# Substitutions in a nanobody against a Paenibacillaceae DUF1320 domain-containing protein

Target sequence: MANKILTTETYHEEVRGRLGVTEDVISNVDIDALSVLPIAEAKVIADVPDYAELVDDDRNYVYAAAVNMVAAILAPSMTARIAKSKKDFDFSIENQVVDWRARGIQLVDDAYALIDLISTVTPSADAPIFGVAGPTRFKERRRC

Starting nanobody, numbered sequentially rather than by an antibody scheme: EVQLVESGGGLVQAGGSLRLSCVASGIGADLFYMAWYRQPPGNERDWVATILGDIIIYADSVKGRFTVSRDNAKNTLYLQMNSLEPEDTATYYCWDGVNLIWGQGTLVTVSS

Predicted starting complex, target first:
């Protein structure tokens, strides 16, 4: 039973890196769960149906998008996962509750920014819109 | 804290239908990330279906026969099971993926 996009052995550490945690908080089994990884890949594939034919940078973009999507699906449970992994309950669990759904939204947005770079995907909001001048092109993109 | 209570299990003949309910209670219970699992007698717990926001995904073994829905006003997740087979016999569990909480389970027995 093979993953469709996340086929290299490095994706577990990449997912944990997006969430800033180690394996004791999110294990490889948690990442590979049928309620997590297949959903993430299905979501990306819905927007990139030619994923299996991508090469070079396009393959790297779809791979990174899938990593971000896995992390986004895990994000809503992060407060609970961190609490389960720690023994020091004097530390307030409420320190974790503020940001995880927002982090999940950010990870989804980052995934779609990567998908927009794929050469076979529908043109991004960045295409010649700047030449027309208009702030209506704003998705939640990162500013430099 | 969040609690989940399943109901609707029972004995049904092959080809029949059942609807399971999972009522979530407690502050913060919002059905954003929920799943159904099942544990056949003497076997490991198997994933059945997940609802995450607007996305619903089913295991291949139940696709086309089972339907997940939710009623946010009643804080209730549903599993409609049609065309039941003896292999669907299991204890069915509701799972909250935000809080990592399981319900107590409800037994479904499908007789041939």
């Amino acid at each position: 039973m093979a993953n469709k996009i996340l086929t290299t052995e490095t994706y577990h550490e990449e997912v944990r890196g997006r969430l800033g945690v180690t394996e004791d908080v999110i294990s490889n089994v948690d990442i590979d769960a049928l309620s997590v990884l297949p959903i993430a890949e299905a979501k990306v594939i819905a927007d990139v149906p030619d994923y299996a034919e991508l090469v070079d940078d396009d393959r790297n973009y779809v791979y990174a998008a899938a990593v971000n999507m896995v992390a986004a699906i895990l994000a809503p449970s992060m407060t609970a996962r961190i609490a389960k992994s720690k023994k020091d309950f004097d530390f307030s669990i409420e320190n974790q509750v503020v940001d995880w759904r927002a982090r999940g939204i950010q990870l989804v947005d980052d995934a779609y920014a990567l998908i927009d770079l794929i050469s076979t995907v529908t043109p991004s909001a960045d295409a010649p819109i700047f030449g027309v001048a208009g702030p209506t092109r704003f998705k939640e993109r990162r500013r430099c | 804290e969040v609690q989940l209570v399943e109901s609707g299990g029972g004995l049904v003949q092959a080809g029949g239908s059942l609807r399971l309910s999972c009522v979530a209670s407690g502050i913060g219970a919002d059905l954003f990330y929920m799943a159904w699992y099942r544990q056949p007698p003497g076997n490991e717990r198997d994933w059945v279906a997940t609802i995450l926001g607007d996305i619903i995904i089913y295991a291949d073994s139940v696709k086309g026969r089972f339907t997940v829905s939710r009623d946010n006003a009643k804080n209730t997740l549903y599993l409609q099971m049609n065309s039941l087979e003896p292999e669907d016999t299991a204890t069915y569990y509701c799972w909250d993926g935000v809080n990592l909480i399981w319900g107590q389970g409800t037994l479904v027995t499908v007789s041939s």

Nothing here was measured: all structures and effects on binding are computed predictions.

## Design 1: F32I+T50Y+I55F+I57K

F32I+T50Y+I55F+I57K is predicted to destabilize the complex greatly. In the starting binder, CDR1 Phe32 rests against target Pro76 and Arg101, while in CDR2, Thr50 and Ile57 meet target Ile39 and Ile55 meets target Lys43. The variant has no reliable pose, so the damage cannot be traced to one substitution. The starting sequence remains the working design.

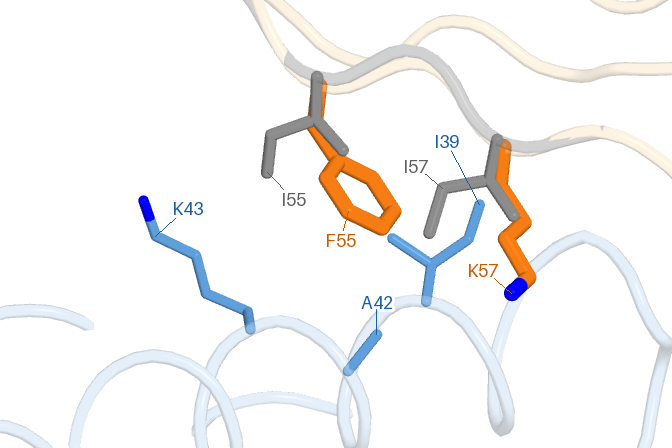
I57K and I55F overlaid on the earlier pose near target Ile39, Ala42 and Lys43, with old side chains gray, new ones orange and target residues blue. These views use one predicted model apiece and draw its polar contacts as dashes; the text goes by what most predictions agree on, which may be fewer bonds.

## Design 2: Y33F+L100E

With Y33F+L100E, predicted affinity decreases sharply. CDR1 Tyr33 normally hydrogen-bonds to the backbone of target Ser35, and CDR3 Leu100 lies against target Ser77, Ala80, Arg81 and Lys84. Phenylalanine lacks tyrosine's hydroxyl, and glutamate sacrifices nonpolar surface despite the basic neighbours. Either could matter, but the new contacts are uncertain.

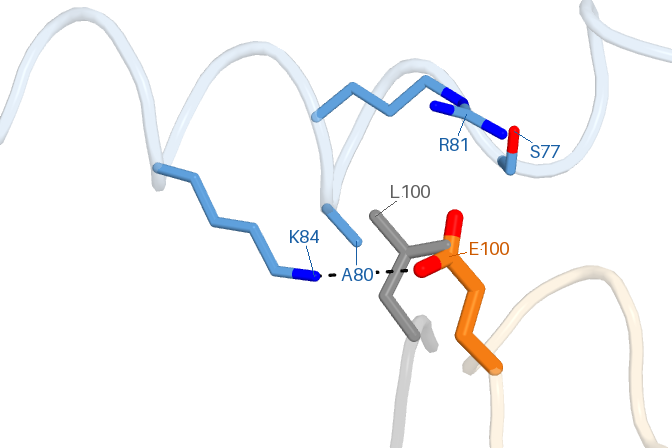
L100E beside target Ser77, Ala80, Arg81 and Lys84.

## Design 3: V98I+N99P

V98I+N99P gives a much poorer predicted binder. Both original CDR3 residues only graze the target, around its Ala80, so their contacts do not explain the result. Proline may restrict the loop's backbone, though the variant cannot be placed well enough to tell.

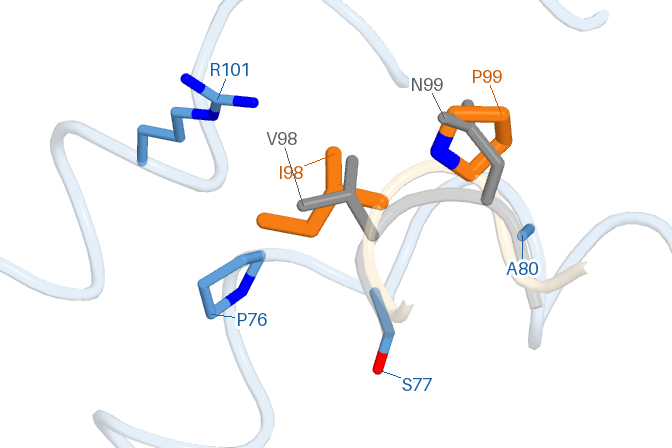
V98I and N99P overlaid on the earlier pose near target Pro76, Ser77, Ala80 and Arg101.

## Design 4: F32D+G53F

F32D+G53F is predicted to stabilize the complex and becomes the working design. In CDR1, Asp32 gives up phenylalanine's contact with target Pro76 but stays against target Arg101, adding a salt bridge. In CDR2, where glycine made no lasting contact, Phe53 covers target Pro76, Gly104, Ile105 and Val108.

Charge pairing and burial of a ring on this nonpolar patch both plausibly help. Together they appear to outweigh the loss of framework Tyr37's hydrogen bond to target Ser35, Trp47's contact with target Leu34 and Leu100's with target Ala80.

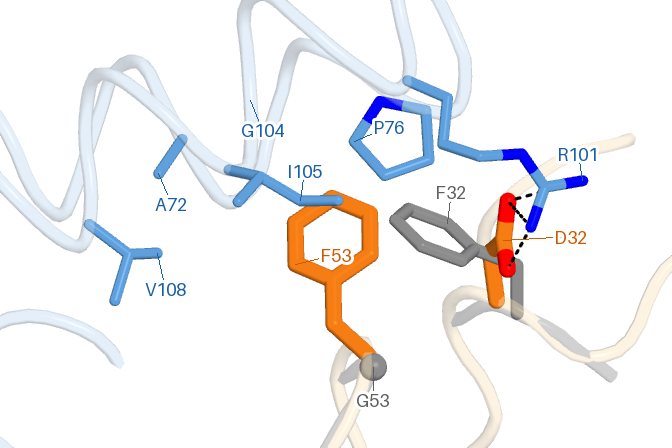
G53F and F32D near target Pro76, Arg101, Ile105 and Val108, with the old binder overlaid on the new pose.

## Design 5: I55S+L100I

The modelled interface deteriorates markedly with I55S+L100I. Binder Ile55 contacts target Lys43, Val108 and Tyr112, whereas Ser55 offers only a hydrogen bond to that lysine. Ile100 keeps leucine's target partners, Ser77 and Arg81, so lost nonpolar packing at position 55 is the likelier cause.

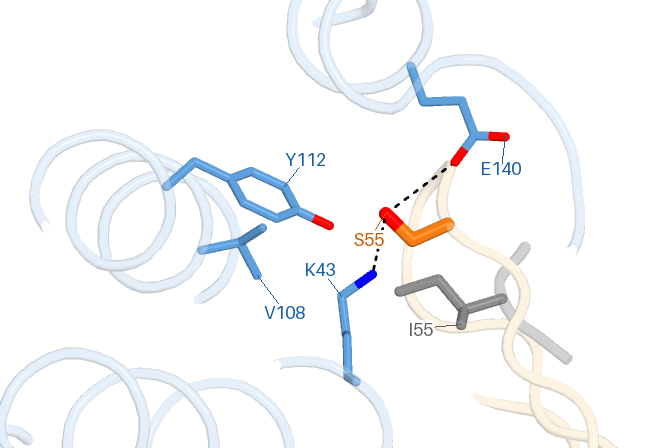
I55S beside target Lys43, Val108 and Tyr112.

## Design 6: D30W+T50Y+F53W+V98S

D30W+T50Y+F53W+V98S is predicted to bind far more weakly. The pose shifts, and Trp53 meets target Lys43, Met69 and Val108, leaving most of phenylalanine's patch. New contacts do appear: CDR1 Trp30 reaches target Arg101, Tyr50 adds target Ser35, and Ser98 forms a backbone hydrogen bond with target Ser77. These apparently fail to compensate for the rearrangement.

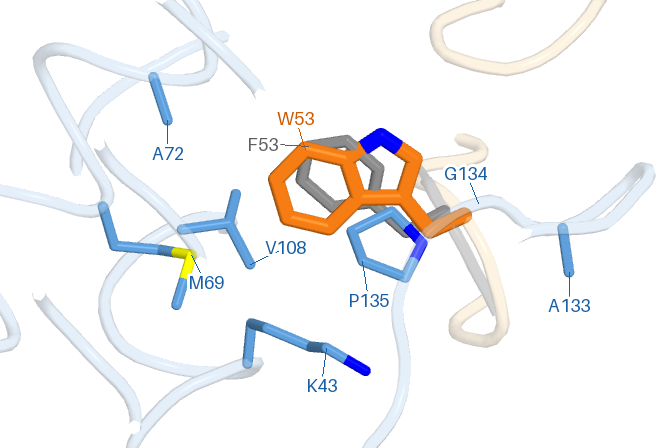
F53W near target Lys43, Met69 and Val108, with the old binder overlaid on the new pose.

## Design 7: L52F+F53G

L52F+F53G leaves predicted affinity about the same, and Design 4 remains the working design. Gly53 loses the ring's contacts, but in a shifted pose CDR2 Phe52 extends beyond leucine's partner, target Ile73, to target Ile39 and Lys43. Asp32's salt bridge disappears, while binder Asp54 forms one with target Lys43 and binder Tyr37 regains its hydrogen bond. Gains and losses seem to cancel.

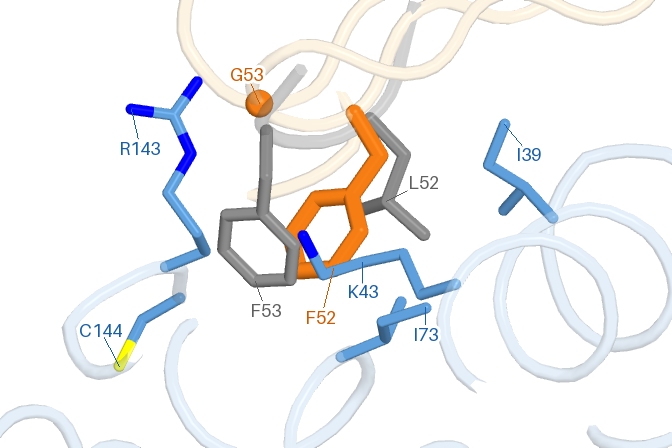
L52F and F53G near target Ile39, Lys43 and Ile73, with the old binder overlaid on the new pose.

## Design 8: D30W+F53Q+I55F+W95S

D30W+F53Q+I55F+W95S is a far poorer predicted binder, with no dependable pose. Glutamine replaces the ring covering target Ile105 and Val108, and serine shrinks CDR3 Trp95, which lay against target Ser35. Lost packing is a reasonable guess, although added bulk at binder positions 30 and 55 could also contribute.

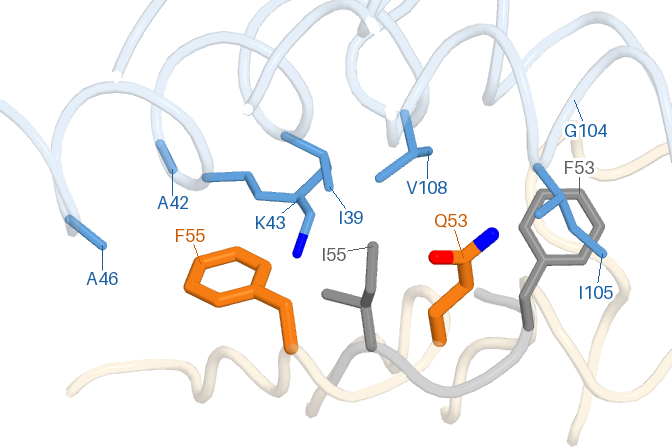
I55F and F53Q with target Lys43, Ala46, Ile105 and Val108.

## Design 9: I55V+I57V+L100F

The modelled interface improves with I55V+I57V+L100F, which is carried forward. Val55 retains target Lys43, Val108 and Tyr112, and Val57 touches target Ile39 and Ala42 as well as isoleucine's partner, Lys43. Phe100 keeps target Ser77 and Arg81, where a flat ring could suit the arginine. Binder Leu52 also gains target Ala72 and Pro76, and Phe53 gains target Arg101, suggesting that CDR2 settles more snugly. No substitution can be credited alone.

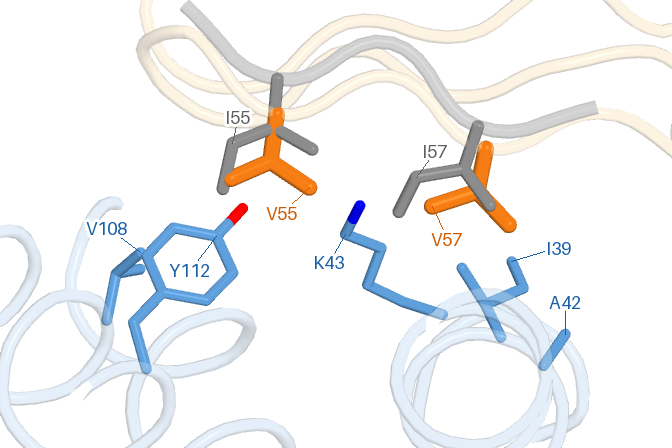
I55V and I57V with target Ile39, Ala42, Lys43, Val108 and Tyr112.

## Design 10: D54H+V55L+I56T+V57I

With D54H+V55L+I56T+V57I, all in CDR2, predicted affinity increases, making this the working design. Leu55 keeps valine's partners and reaches target Met69, a natural match for a longer aliphatic side chain. Position 56, previously without a lasting contact, now hydrogen-bonds through its backbone to target Lys43, which may reflect loop shape more than threonine's hydroxyl.

Those gains are the likeliest explanation: His54, like the aspartate, has no stable partner, Ile57 matches valine's contacts, and Thr50 loses target Ile39.

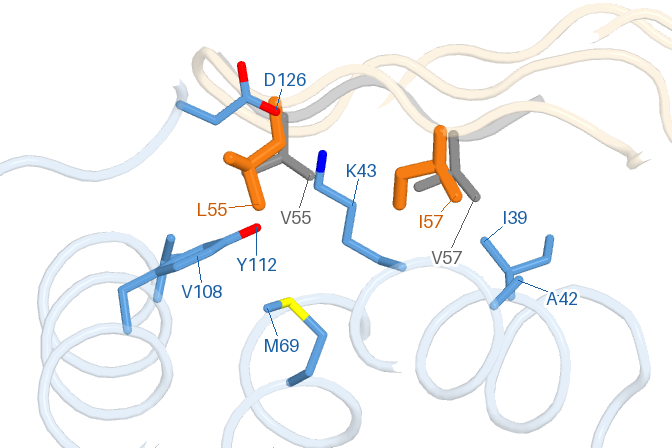
V55L and V57I with target Ile39, Lys43, Met69, Val108 and Tyr112.

## Design 11: L52F+F53G+L55I+T56I

L52F+F53G+L55I+T56I is predicted to destabilize the complex severely, and its placement is uncertain. It enlarges Leu52, which sits on target Ala72, Ile73 and Pro76, removes the Phe53 ring and reverts positions 55 and 56. L52F+F53G was tolerated in Design 7, so either the reversions are costly or that pair depends on the surrounding sequence.

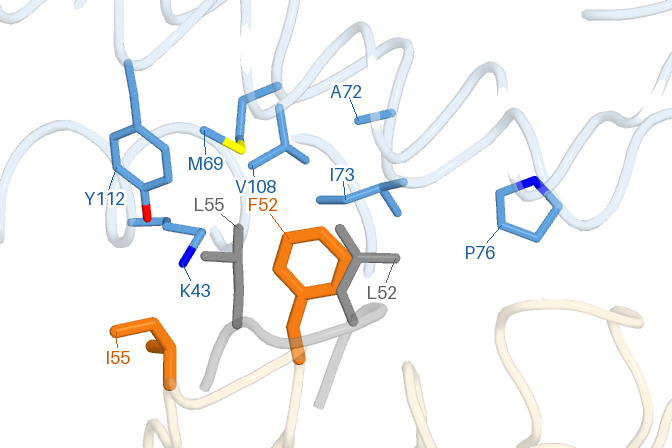
L52F and L55I with target Lys43, Met69, Ile73, Pro76 and Tyr112.

## Design 12: L52I+I57D

Predicted affinity decreases steeply with L52I+I57D. No trustworthy pose emerges, but aspartate would put a charge where Ile57 covers target Ile39, Ala42 and Lys43, and shedding its water there may cost more than the lysine repays. Branching closer to the backbone at binder position 52 could also disturb the fit against target Ile73.

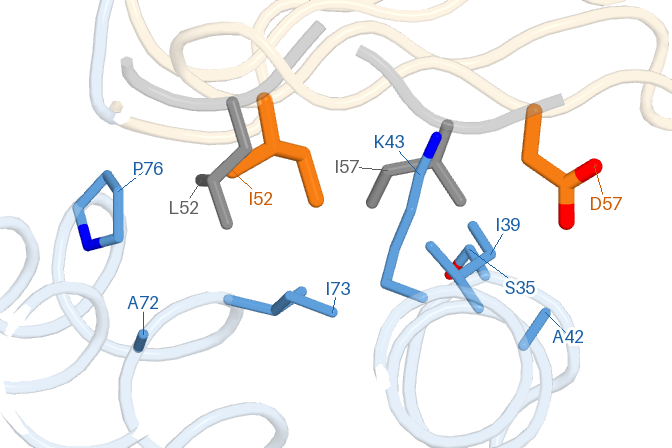
L52I and I57D with target Ile39, Ala42, Lys43, Ile73 and Pro76.

## Design 13: L55D+I57T

L55D+I57T is predicted to bind much more weakly. Asp55 forms a salt bridge with target Lys43 and a hydrogen bond with target Tyr112, and Thr57 hydrogen-bonds to the same lysine. However, these positions no longer touch target Met69, Val108, Ile39 or Ala42, and binder Thr56 loses its backbone hydrogen bond. Even well-paired polar groups seem a poor exchange for nonpolar packing here.

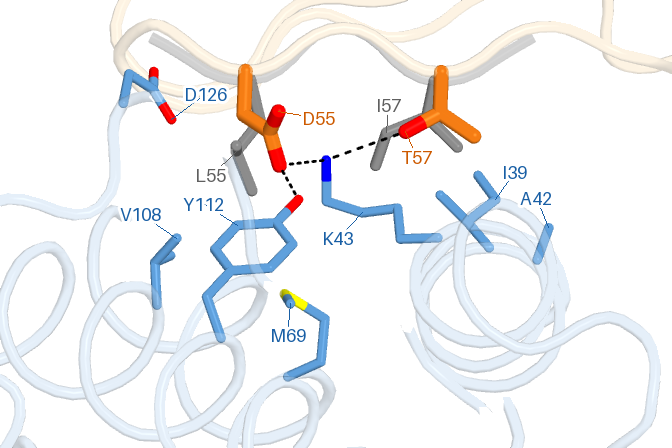
L55D and I57T with target Ile39, Lys43, Met69 and Tyr112.

## Design 14: L55F+G97Q

With L55F+G97Q, the modelled interface deteriorates greatly. Phe55 keeps target Val108 and Tyr112 but loses Lys43 and Met69, while CDR3 Gln97, like glycine, only brushes the target. The binder shifts, and its Tyr33 trades the hydrogen bond to target Ser35 for one to target Arg101. Extra bulk at either position may force this move.

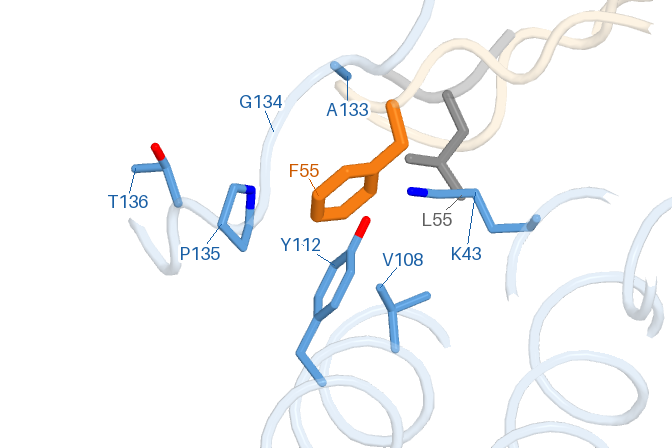
L55F beside target Lys43, Val108 and Tyr112.

## Design 15: L55K+F100Q

L55K+F100Q yields a much poorer predicted binder whose contacts cannot be assigned. Lysine would bring positive charge beside target Lys43, into leucine's largely nonpolar site, and glutamine removes the ring lying against target Ser77 and Arg81. Both are plausible penalties.

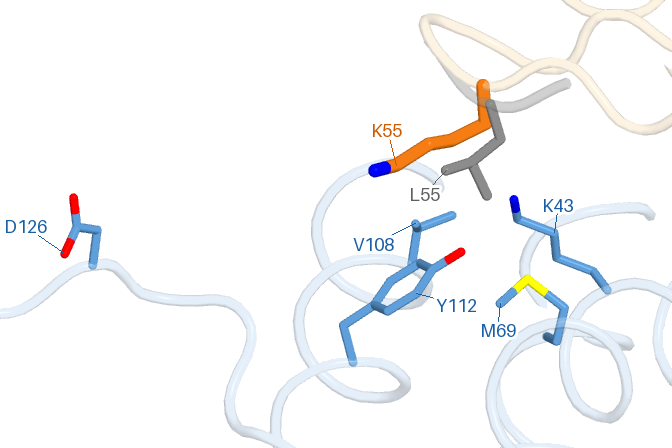
L55K beside target Lys43, Met69, Val108 and Tyr112.

## Design 16: I57E+W95Q+V98L

I57E+W95Q+V98L is predicted to destabilize the complex strongly. It alters the side chains that meet target Ile39, Ser35 and Pro76, respectively, and leaves the pose unresolved. The result echoes the other designs with a charge at binder position 57, though none tests that charge alone.

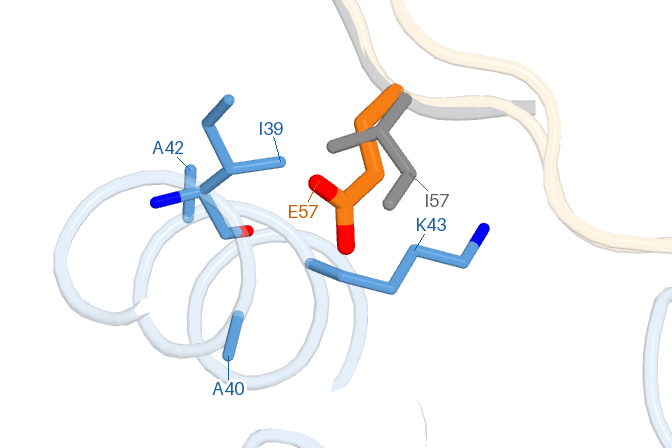
I57E overlaid on the earlier pose near target Ile39, Ala42 and Lys43.

## Design 17: F53Y+I57V+G97R+F100L

F53Y+I57V+G97R+F100L is predicted to bind far more weakly. Val57 and Leu100 both occurred in earlier working designs, so suspicion falls on Tyr53, which adds a hydroxyl near target Gly104 and Ile105, and on the bulky, charged Arg97. Without a reliable pose, this remains an inference.

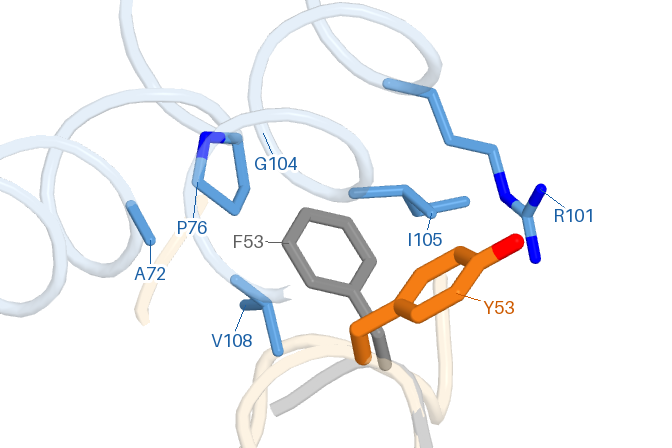
F53Y overlaid on the earlier pose near target Pro76, Arg101, Gly104 and Ile105.

## The resulting nanobody

Design 10 is the best overall and is predicted to bind far more tightly than the start, with a confidently modelled interface. It carries F32D+G53F+D54H+I55L+I56T+L100F, position 57 having returned to isoleucine.

Final sequence: EVQLVESGGGLVQAGGSLRLSCVASGIGADLDYMAWYRQPPGNERDWVATILFHLTIYADSVKGRFTVSRDNAKNTLYLQMNSLEPEDTATYYCWDGVNFIWGQGTLVTVSS

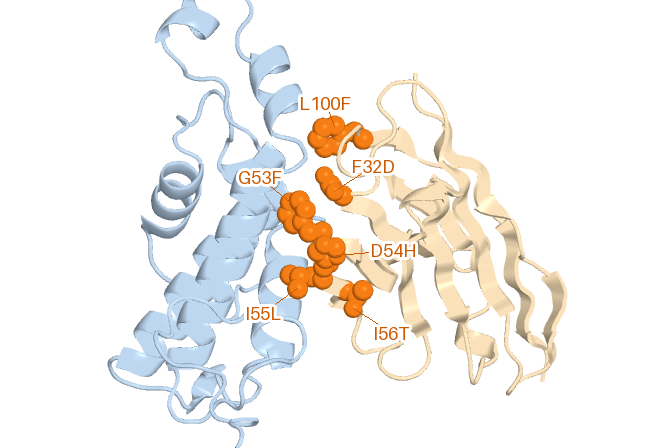
The whole final complex, with the target pale blue, the binder pale orange and side chains that differ from the start as orange spheres.

## What this target wants from a binder

The predictions favor a nonpolar CDR2 fitted to the target's helices: Leu52 on target Ala72, Ile73 and Pro76; Phe53 on target Pro76, Arg101, Gly104 and Ile105; a medium aliphatic residue such as Leu55 among target Lys43, Met69, Val108 and Tyr112; and isoleucine or valine at 57 against target Ile39 and Ala42.

Around that core, they favor Asp32 paired with target Arg101, Tyr33 hydrogen-bonded to the backbone of target Ser35, and the backbone of Thr56 bonded to target Lys43. Binder Trp47, Trp95, Val98 and Phe100 supply further packing.

They disfavor polar or charged side chains at binder positions 55, 57 and 100, phenylalanine at 55, larger rings at 53, bulk at 97 and replacement of Trp95. Because every design combines substitutions, these preferences are inferred from patterns across designs.